The target is a proteophosphoglycan from Fulvimarina pelagi, or possibly one domain of it.

Target sequence: MMNDTNRTDSAGLAALAARAEGASATGAPVERWNPPYCGKIDMRIARDGRWFYQGSPIERPSLVRLFASVLKVEGDGETYLVTPVEKLIITVEDAHFIAVEVARHLEGEEPALTFRTNIGDLVTAGPDHAIELPDVLDDAFTPYLLVRAGLRAKLSRPVAMEVAEWLEKDADGIFLRSGGVRFAGPKGGLADE

Starting minibinder: MRRRSRAEREAREFFREAFKVYGKEVYEELRERGFSSEEIERLMRRAFYNFLHELAQIFPFAYLFYRLPDFYDEIMEIVRELIRR

The predicted pose of the binder on its target:
Amino acid sequence: MMNDTNRTDSAGLAALAARAEGASATGAPVERWNPPYCGKIDMRIARDGRWFYQGSPIERPSLVRLFASVLKVEGDGETYLVTPVEKLIITVEDAHFIAVEVARHLEGEEPALTFRTNIGDLVTAGPDHAIELPDVLDDAFTPYLLVRAGLRAKLSRPVAMEVAEWLEKDADGIFLRSGGVRFAGPKGGLADE
Amino acid sequence: MRRRSRAEREAREFFREAFKVYGKEVYEELRERGFSSEEIERLMRRAFYNFLHELAQIFPFAYLFYRLPDFYDEIMEIVRELIRR
Repeated sequence: MMNDTNRTDSAGLAALAARAEGASATGAPVERWNPPYCGKIDMRIARDGRWFYQGSPIERPSLVRLFASVLKVEGDGETYLVTPVEKLIITVEDAHFIAVEVARHLEGEEPALTFRTNIGDLVTAGPDHAIELPDVLDDAFTPYLLVRAGLRAKLSRPVAMEVAEWLEKDADGIFLRSGGVRFAGPKGGLADE
Repeated sequence: MRRRSRAEREAREFFREAFKVYGKEVYEELRERGFSSEEIERLMRRAFYNFLHELAQIFPFAYLFYRLPDFYDEIMEIVRELIRR
């Protein structure tokens, strides 16, 4: 049963939301906790978004989601896992999350892009969740989406390609509209290179 | 100690949610294998014990919060709700 009152964008958003696993985009209230620093542990978020502990992949999604919910980047630039009683430095090779799906839809009359991360969070690019649209590097367009306070999602290549289709151009340059915000796009554009 | 009491409540909620999510995963796996409700409850109790020990390897103080007298009873109520569906 399809509602014809909305475009495919609305159906895409509904499908994306159905695949979200109940994770909260706000995470745990790690800012309220002021625990002692208890050291660095051998936990690593790899460039592809997989998590490792002592060199072995963390295979349970529920553990990954738990640890992701307590991530915090502090003023020293380090990434911590924070609980009410301890905080621990971990290693992050690139971004904390990977955006693995995107849906374009309307909020009122404005376009909005909602992303699903590999952890299951839903994030809409807009005033609270900026998207960085850097120049092409080594033939790759790799945007980053702010998920929360210092934590970013790297767009996967398929998602980056979808976002590229929604870039606009005017006299001031290339840009992306989402959530009532105009985000500056790559300065040199996405040439056929 | 009021701030510590709030931190304890928040830590309890954080780990309780982790066990709830983990329990749903285990329940669905066991249900797909065709175990009875009684077998599922027994196996999930063992699984929760093991999960607590895994968490404690990473967060050494985690199981100190969950040594509270009713922790396993709370988590097993979540399991029973999943079984009743």

Nothing here is measured in a lab; every structure and every effect comes from computer prediction.

Suppose p.Ile58Val binds better than the starting design. Do you agree? The prediction does, and this mutant becomes the baseline. In the binder's second helix, valine keeps isoleucine's contacts with target Met43, Tyr53 and Phe67, while the backbone of binder Gln57 gains a hydrogen bond to Tyr53. The shorter greasy side chain may let the helix settle closer.

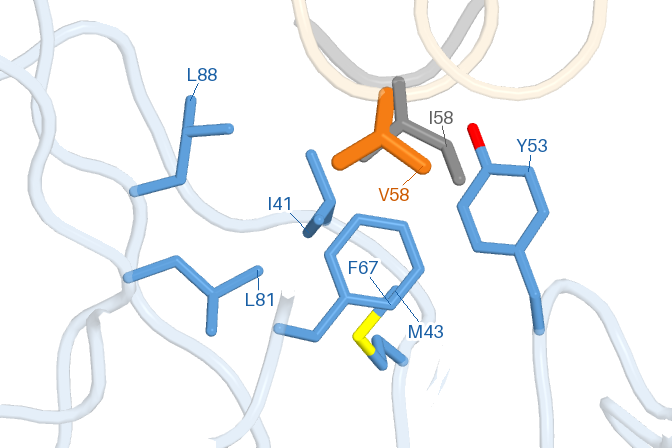
Binder p.Ile58Val near target Met43, Tyr53 and Phe67, with the old side chain gray, the new one orange and target residues blue. The close-ups each come from a single predicted structure, whose polar contacts are dashed; the description keeps to bonds found in a majority of the models.

What is your verdict on p.Phe51Leu? It is predicted to be neutral, so the baseline stays. Phenylalanine in the second helix rests against target Arg60 and Leu63, whereas leucine only grazes Leu63. Binder Leu55 picks up target Phe67, perhaps compensating. The ring seems dispensable here.

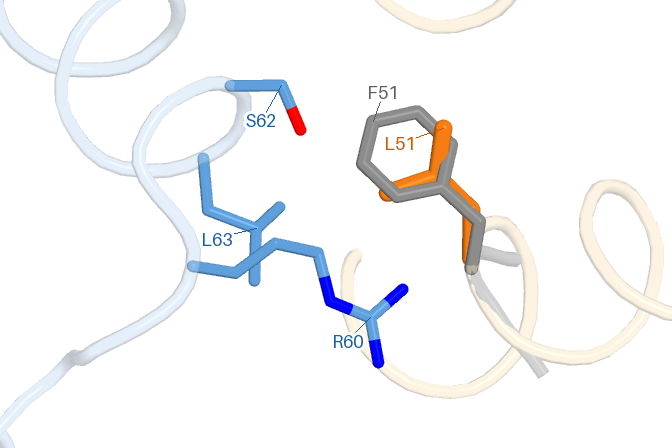
Binder p.Phe51Leu beside target Arg60, Ser62 and Leu63.

Would you say p.Val58Lys pushes affinity up or down? Far down, in the prediction, and the mutant is dropped. It has no reliable binding pose from which to read contacts. Valine sits among target Met43, Tyr53 and Phe67, where burying a long, charged side chain is probably costly.

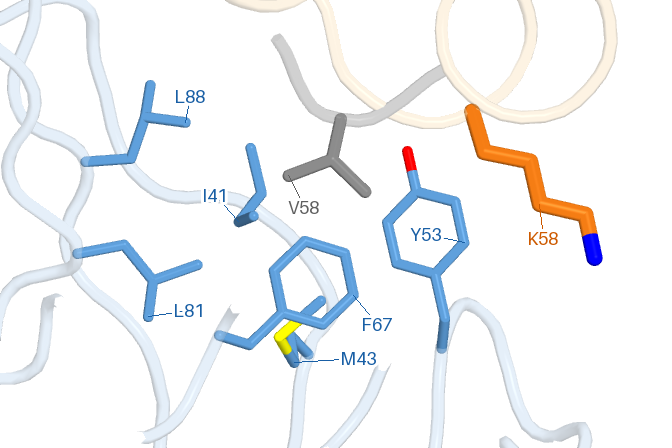
Binder p.Val58Lys, laid onto the baseline's pose, near target Met43, Tyr53 and Phe67.

What happens to binding with p.Glu25Ser + p.Val58Ala? It is predicted to weaken greatly, so neither replacement stays. No trustworthy pose emerges. Serine removes the charge that lets Glu25, in the first helix, form a salt bridge with target Arg65, and alanine may underfill valine's hydrophobic site. Either could be responsible.

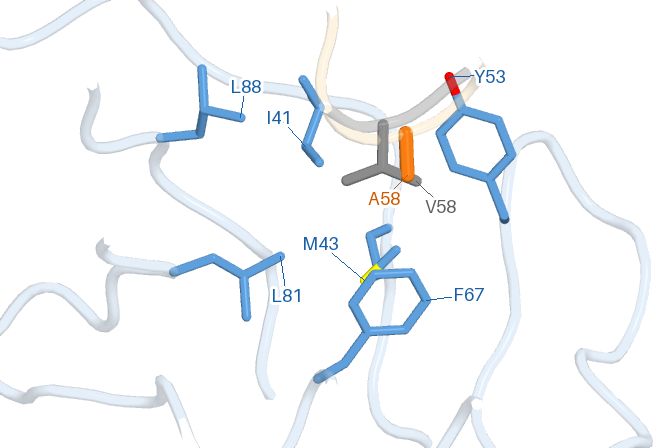
Binder p.Val58Ala near target Met43, Tyr53 and Phe67.

Would you agree that p.Phe59Ile improves on the baseline? The prediction disagrees: it binds far worse, with no dependable pose, and is discarded. From the loop after the second helix, Phe59 reaches target Phe67, Leu81, Thr83, Glu86 and Leu88. Isoleucine is also hydrophobic, so this pocket likely needs the ring's size or flat shape.

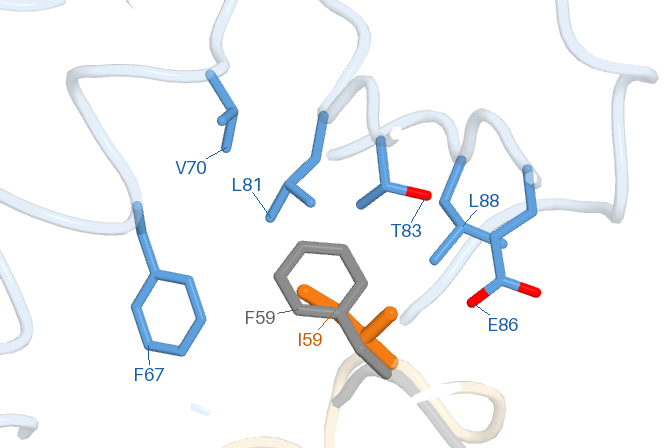
Binder p.Phe59Ile near target Phe67, Leu81, Thr83 and Leu88.

How would you judge p.Leu55Gln + p.Val58Met + p.Phe59Ile? It is strongly detrimental to predicted binding and is not kept. The complex cannot be modelled with confidence. Glutamine puts a polar group where Leu55 meets target Leu63 and Leu66, and methionine lengthens residue 58. But p.Phe59Ile alone causes a large loss, so we learn little about its companions.

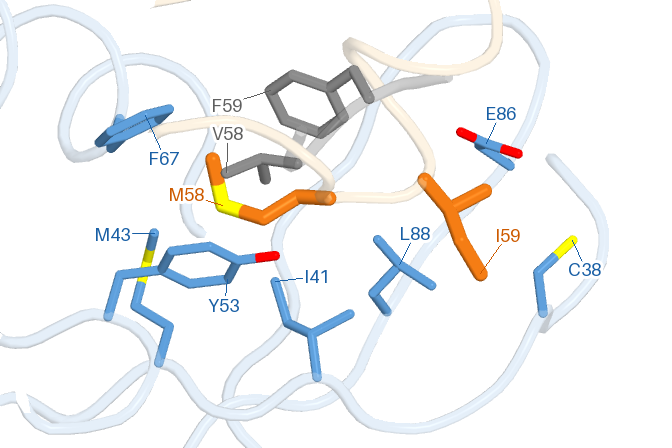
Binder p.Val58Met + p.Phe59Ile near target Met43, Tyr53, Phe67 and Leu88.

Which way does p.Ala18Met + p.Phe51Asp + p.Phe61Glu move affinity? Down, as computed, so the baseline holds. The pose is again uncertain. Methionine could crowd target Leu66, which Ala18 touches, while acids replace the rings lying against target Leu63 and Val85. Charge probably suits those greasy neighbours poorly, though no single replacement can be blamed.

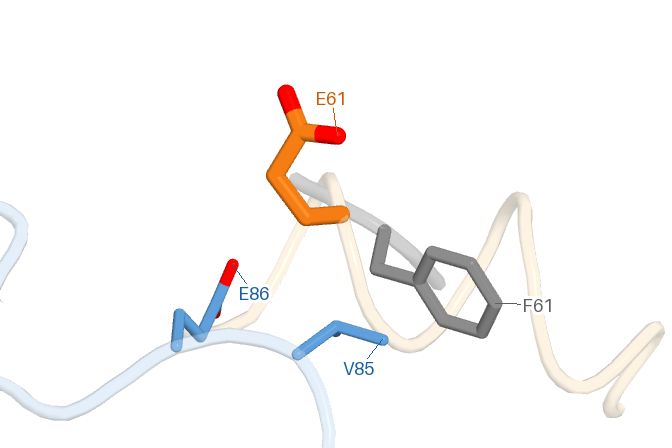
Binder p.Phe61Glu beside target Val85 and Glu86.

What becomes of binding if we choose p.Tyr22Phe? It is predicted to improve, giving a new baseline. Losing the hydroxyl costs this first-helix residue its hydrogen bond to target Arg60, but the ring still leans on Arg60 and now meets Ser62. That bond is apparently expendable, perhaps because water serves the arginine just as well.

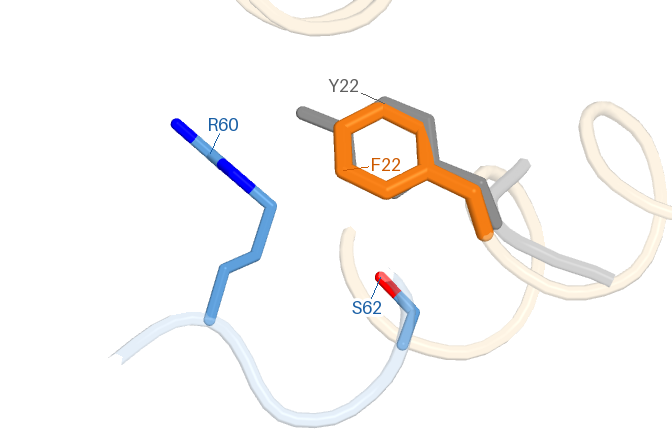
Binder p.Tyr22Phe beside target Arg60 and Ser62.

Take the claim that p.Glu17Tyr + p.Val21Phe outdoes the baseline. Does it hold? In the prediction it does, and both replacements carry forward. Neither original residue, both in the first helix, touches the target consistently. Tyr17 now lies against target Ala28 and Leu66 and hydrogen-bonds to Ser69, while Phe21 covers Arg65, Leu66 and Ser69.

Nearby, binder Glu13 gains a hydrogen bond to target Trp33 and contact with Pro84, although binder Ala11 and Phe14 give up some contacts. The larger rings plausibly bridge a gap to the target's helix, but their contributions cannot be separated.

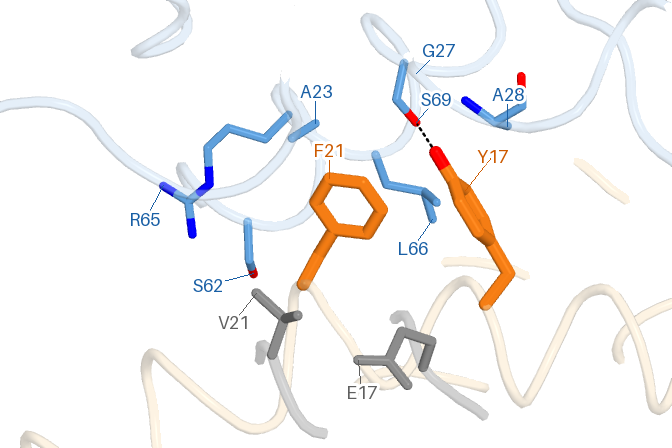
Binder p.Glu17Tyr + p.Val21Phe near target Ala28, Arg65, Leu66 and Ser69.

What verdict would you give p.Phe15Tyr? It is predicted to be very detrimental and is set aside. Neither ring at this first-helix position makes lasting contact with the target. Binder Glu13 loses its hold on target Trp33 and Pro84, while Phe14 regains target Val70. The hydroxyl may disturb the binder's own packing, but the contacts do not explain so large a drop.

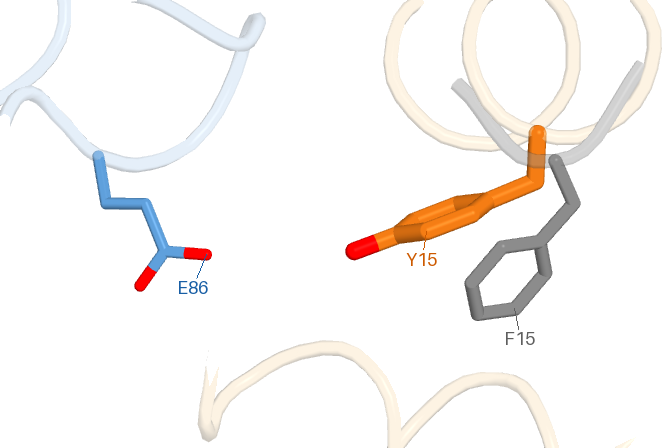
Binder p.Phe15Tyr with target Glu86.

In your opinion, does p.Glu25Lys + p.Phe61Asp raise or lower affinity? It sharply lowers predicted affinity, and both replacements are dropped. With no credible pose, we can only reason from the baseline, where Glu25 just brushes target Ser62 and Arg65, and Phe61, in the third helix, covers target Thr83, Val85 and Glu86. Both replacements risk repulsion: lysine near Arg65 and aspartate near Glu86.

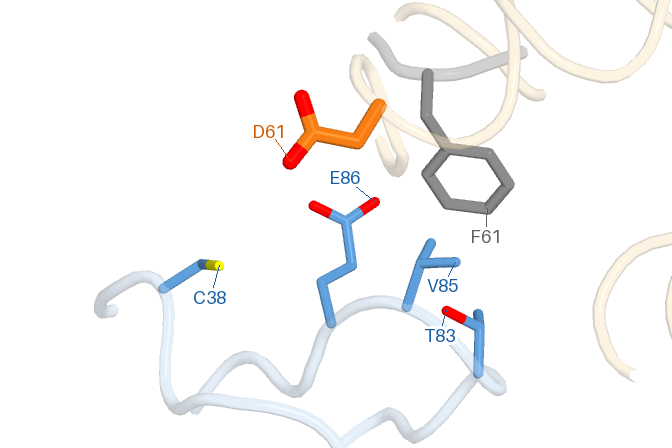
Binder p.Phe61Asp near target Thr83, Val85 and Glu86.

What happens with p.Phe61Arg? Modelled binding gets weaker, so phenylalanine stays. Arginine touches target Cys38, Val85 and Glu86, with a backbone hydrogen bond to Glu86, but leaves Thr83. Binder Glu13 also loses target Trp33 and Pro84, and contacts gained elsewhere do not make up the difference. Together with the acidic mutants, this suggests that the site prefers a nonpolar ring to either charge.

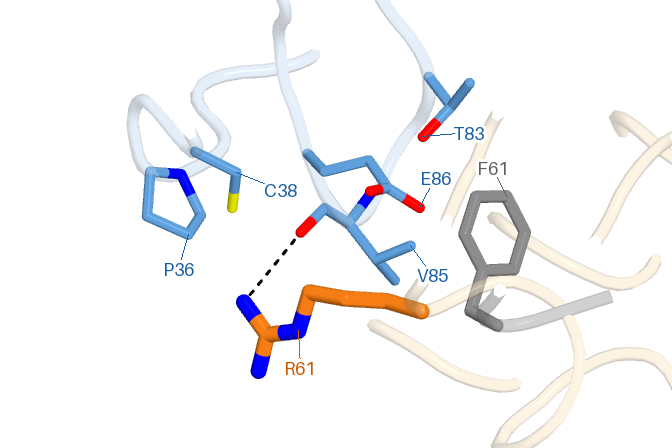
Binder p.Phe61Arg near target Cys38, Thr83, Val85 and Glu86.

Do you accept that p.Glu13Gln + p.Tyr17His + p.Leu55Ser is a better binder? The prediction rates it far worse, and the baseline stands. No convincing pose is found. Glutamine alters the hydrogen-bond partner of target Trp33, histidine shortens the ring that reaches target Ser69, and serine removes leucine's greasy contact with target Leu66 and Phe67. Any of these might contribute.

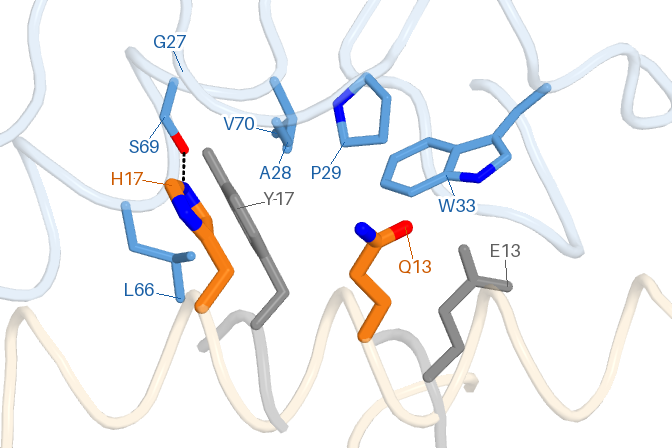
Binder p.Glu13Gln + p.Tyr17His near target Ala28, Trp33, Leu66 and Ser69.

How do you rate p.Glu54Thr? It is detrimental to computed binding and is not adopted. Glutamate in the second helix forms a salt bridge with target Arg60, whereas short, uncharged threonine merely skims Leu63. Binder Phe51 also loses Arg60, and Glu13 loses target Pro84. The missing charge pair is the likeliest cause.

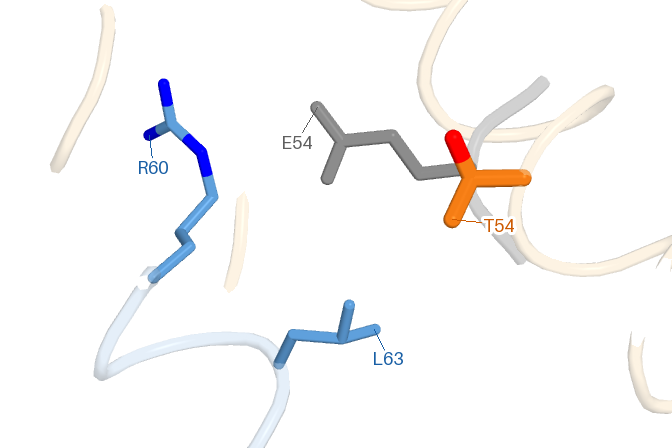
Binder p.Glu54Thr beside target Arg60 and Leu63.

Where do you expect p.Phe22Val + p.Glu25Leu + p.Gln57Arg to take affinity? Up, by the prediction, and this mutant becomes the baseline. Phe22 has no stable target contact going in, but Val22 nestles against target Ser62 and Leu66. Leu25 lies against target Ser62 and Arg65, which glutamate only brushes. Arg57 keeps the backbone hydrogen bond to target Tyr53.

Binder Phe14, Phe51 and Phe59 lose target Leu66, Arg60 and Glu86, respectively. A snugger nonpolar fit along the first helix may outweigh this, though no replacement is tested alone.

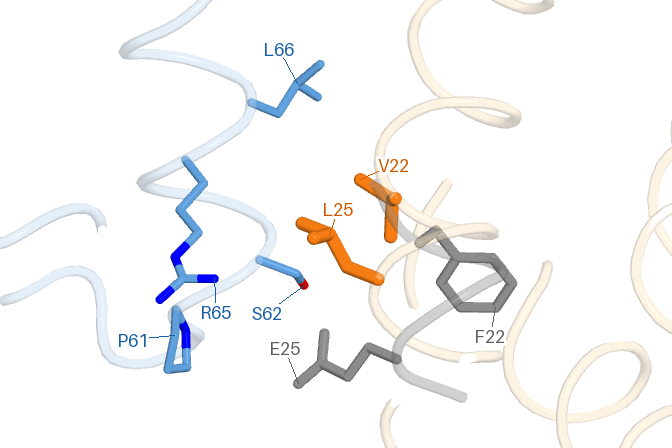
Binder p.Phe22Val + p.Glu25Leu near target Ser62, Arg65 and Leu66.

This last mutant is the best overall, with a confidently modelled interface and far better predicted binding than the start. It carries p.Glu17Tyr + p.Val21Phe + p.Tyr22Val + p.Glu25Leu + p.Gln57Arg + p.Ile58Val.

Final sequence: MRRRSRAEREAREFFRYAFKFVGKLVYEELRERGFSSEEIERLMRRAFYNFLHELARVFPFAYLFYRLPDFYDEIMEIVRELIRR

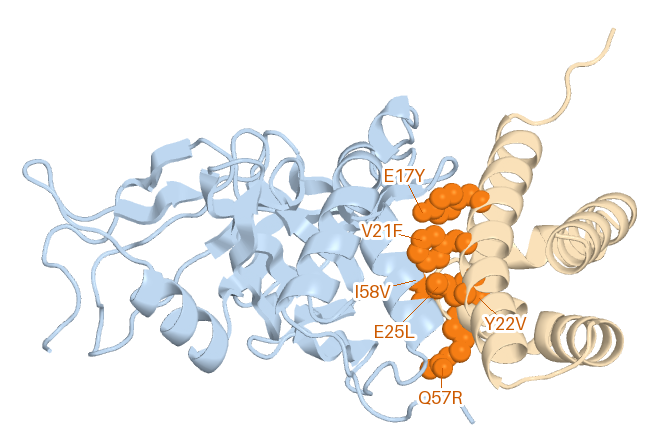
The final complex, with the target pale blue, the binder pale orange and side chains that differ from the start as orange spheres.

What, then, does this target want? The predictions favor a hydrophobic anchor: compact, branched valine at binder position 58 against target Met43, Tyr53 and Phe67, and phenylalanine at 59 against Phe67, Leu81, Thr83 and Leu88. Beside them, they favor keeping Leu55 and a nonpolar ring at 61 over target Val85.

Along the target's helix from Ser62 to Val70, they favor binder rings at 17 and 21 and aliphatic side chains at 22 and 25, each supported only as part of a group. Binder Glu54 supplies a useful salt bridge to target Arg60, and Glu13 hydrogen-bonds to target Trp33 in the best designs. Binder position 51 tolerates leucine. The predictions argue against charge at 58 or 61, isoleucine at 59, threonine at 54, and tyrosine at 15, even though that position makes no steady contact with the target.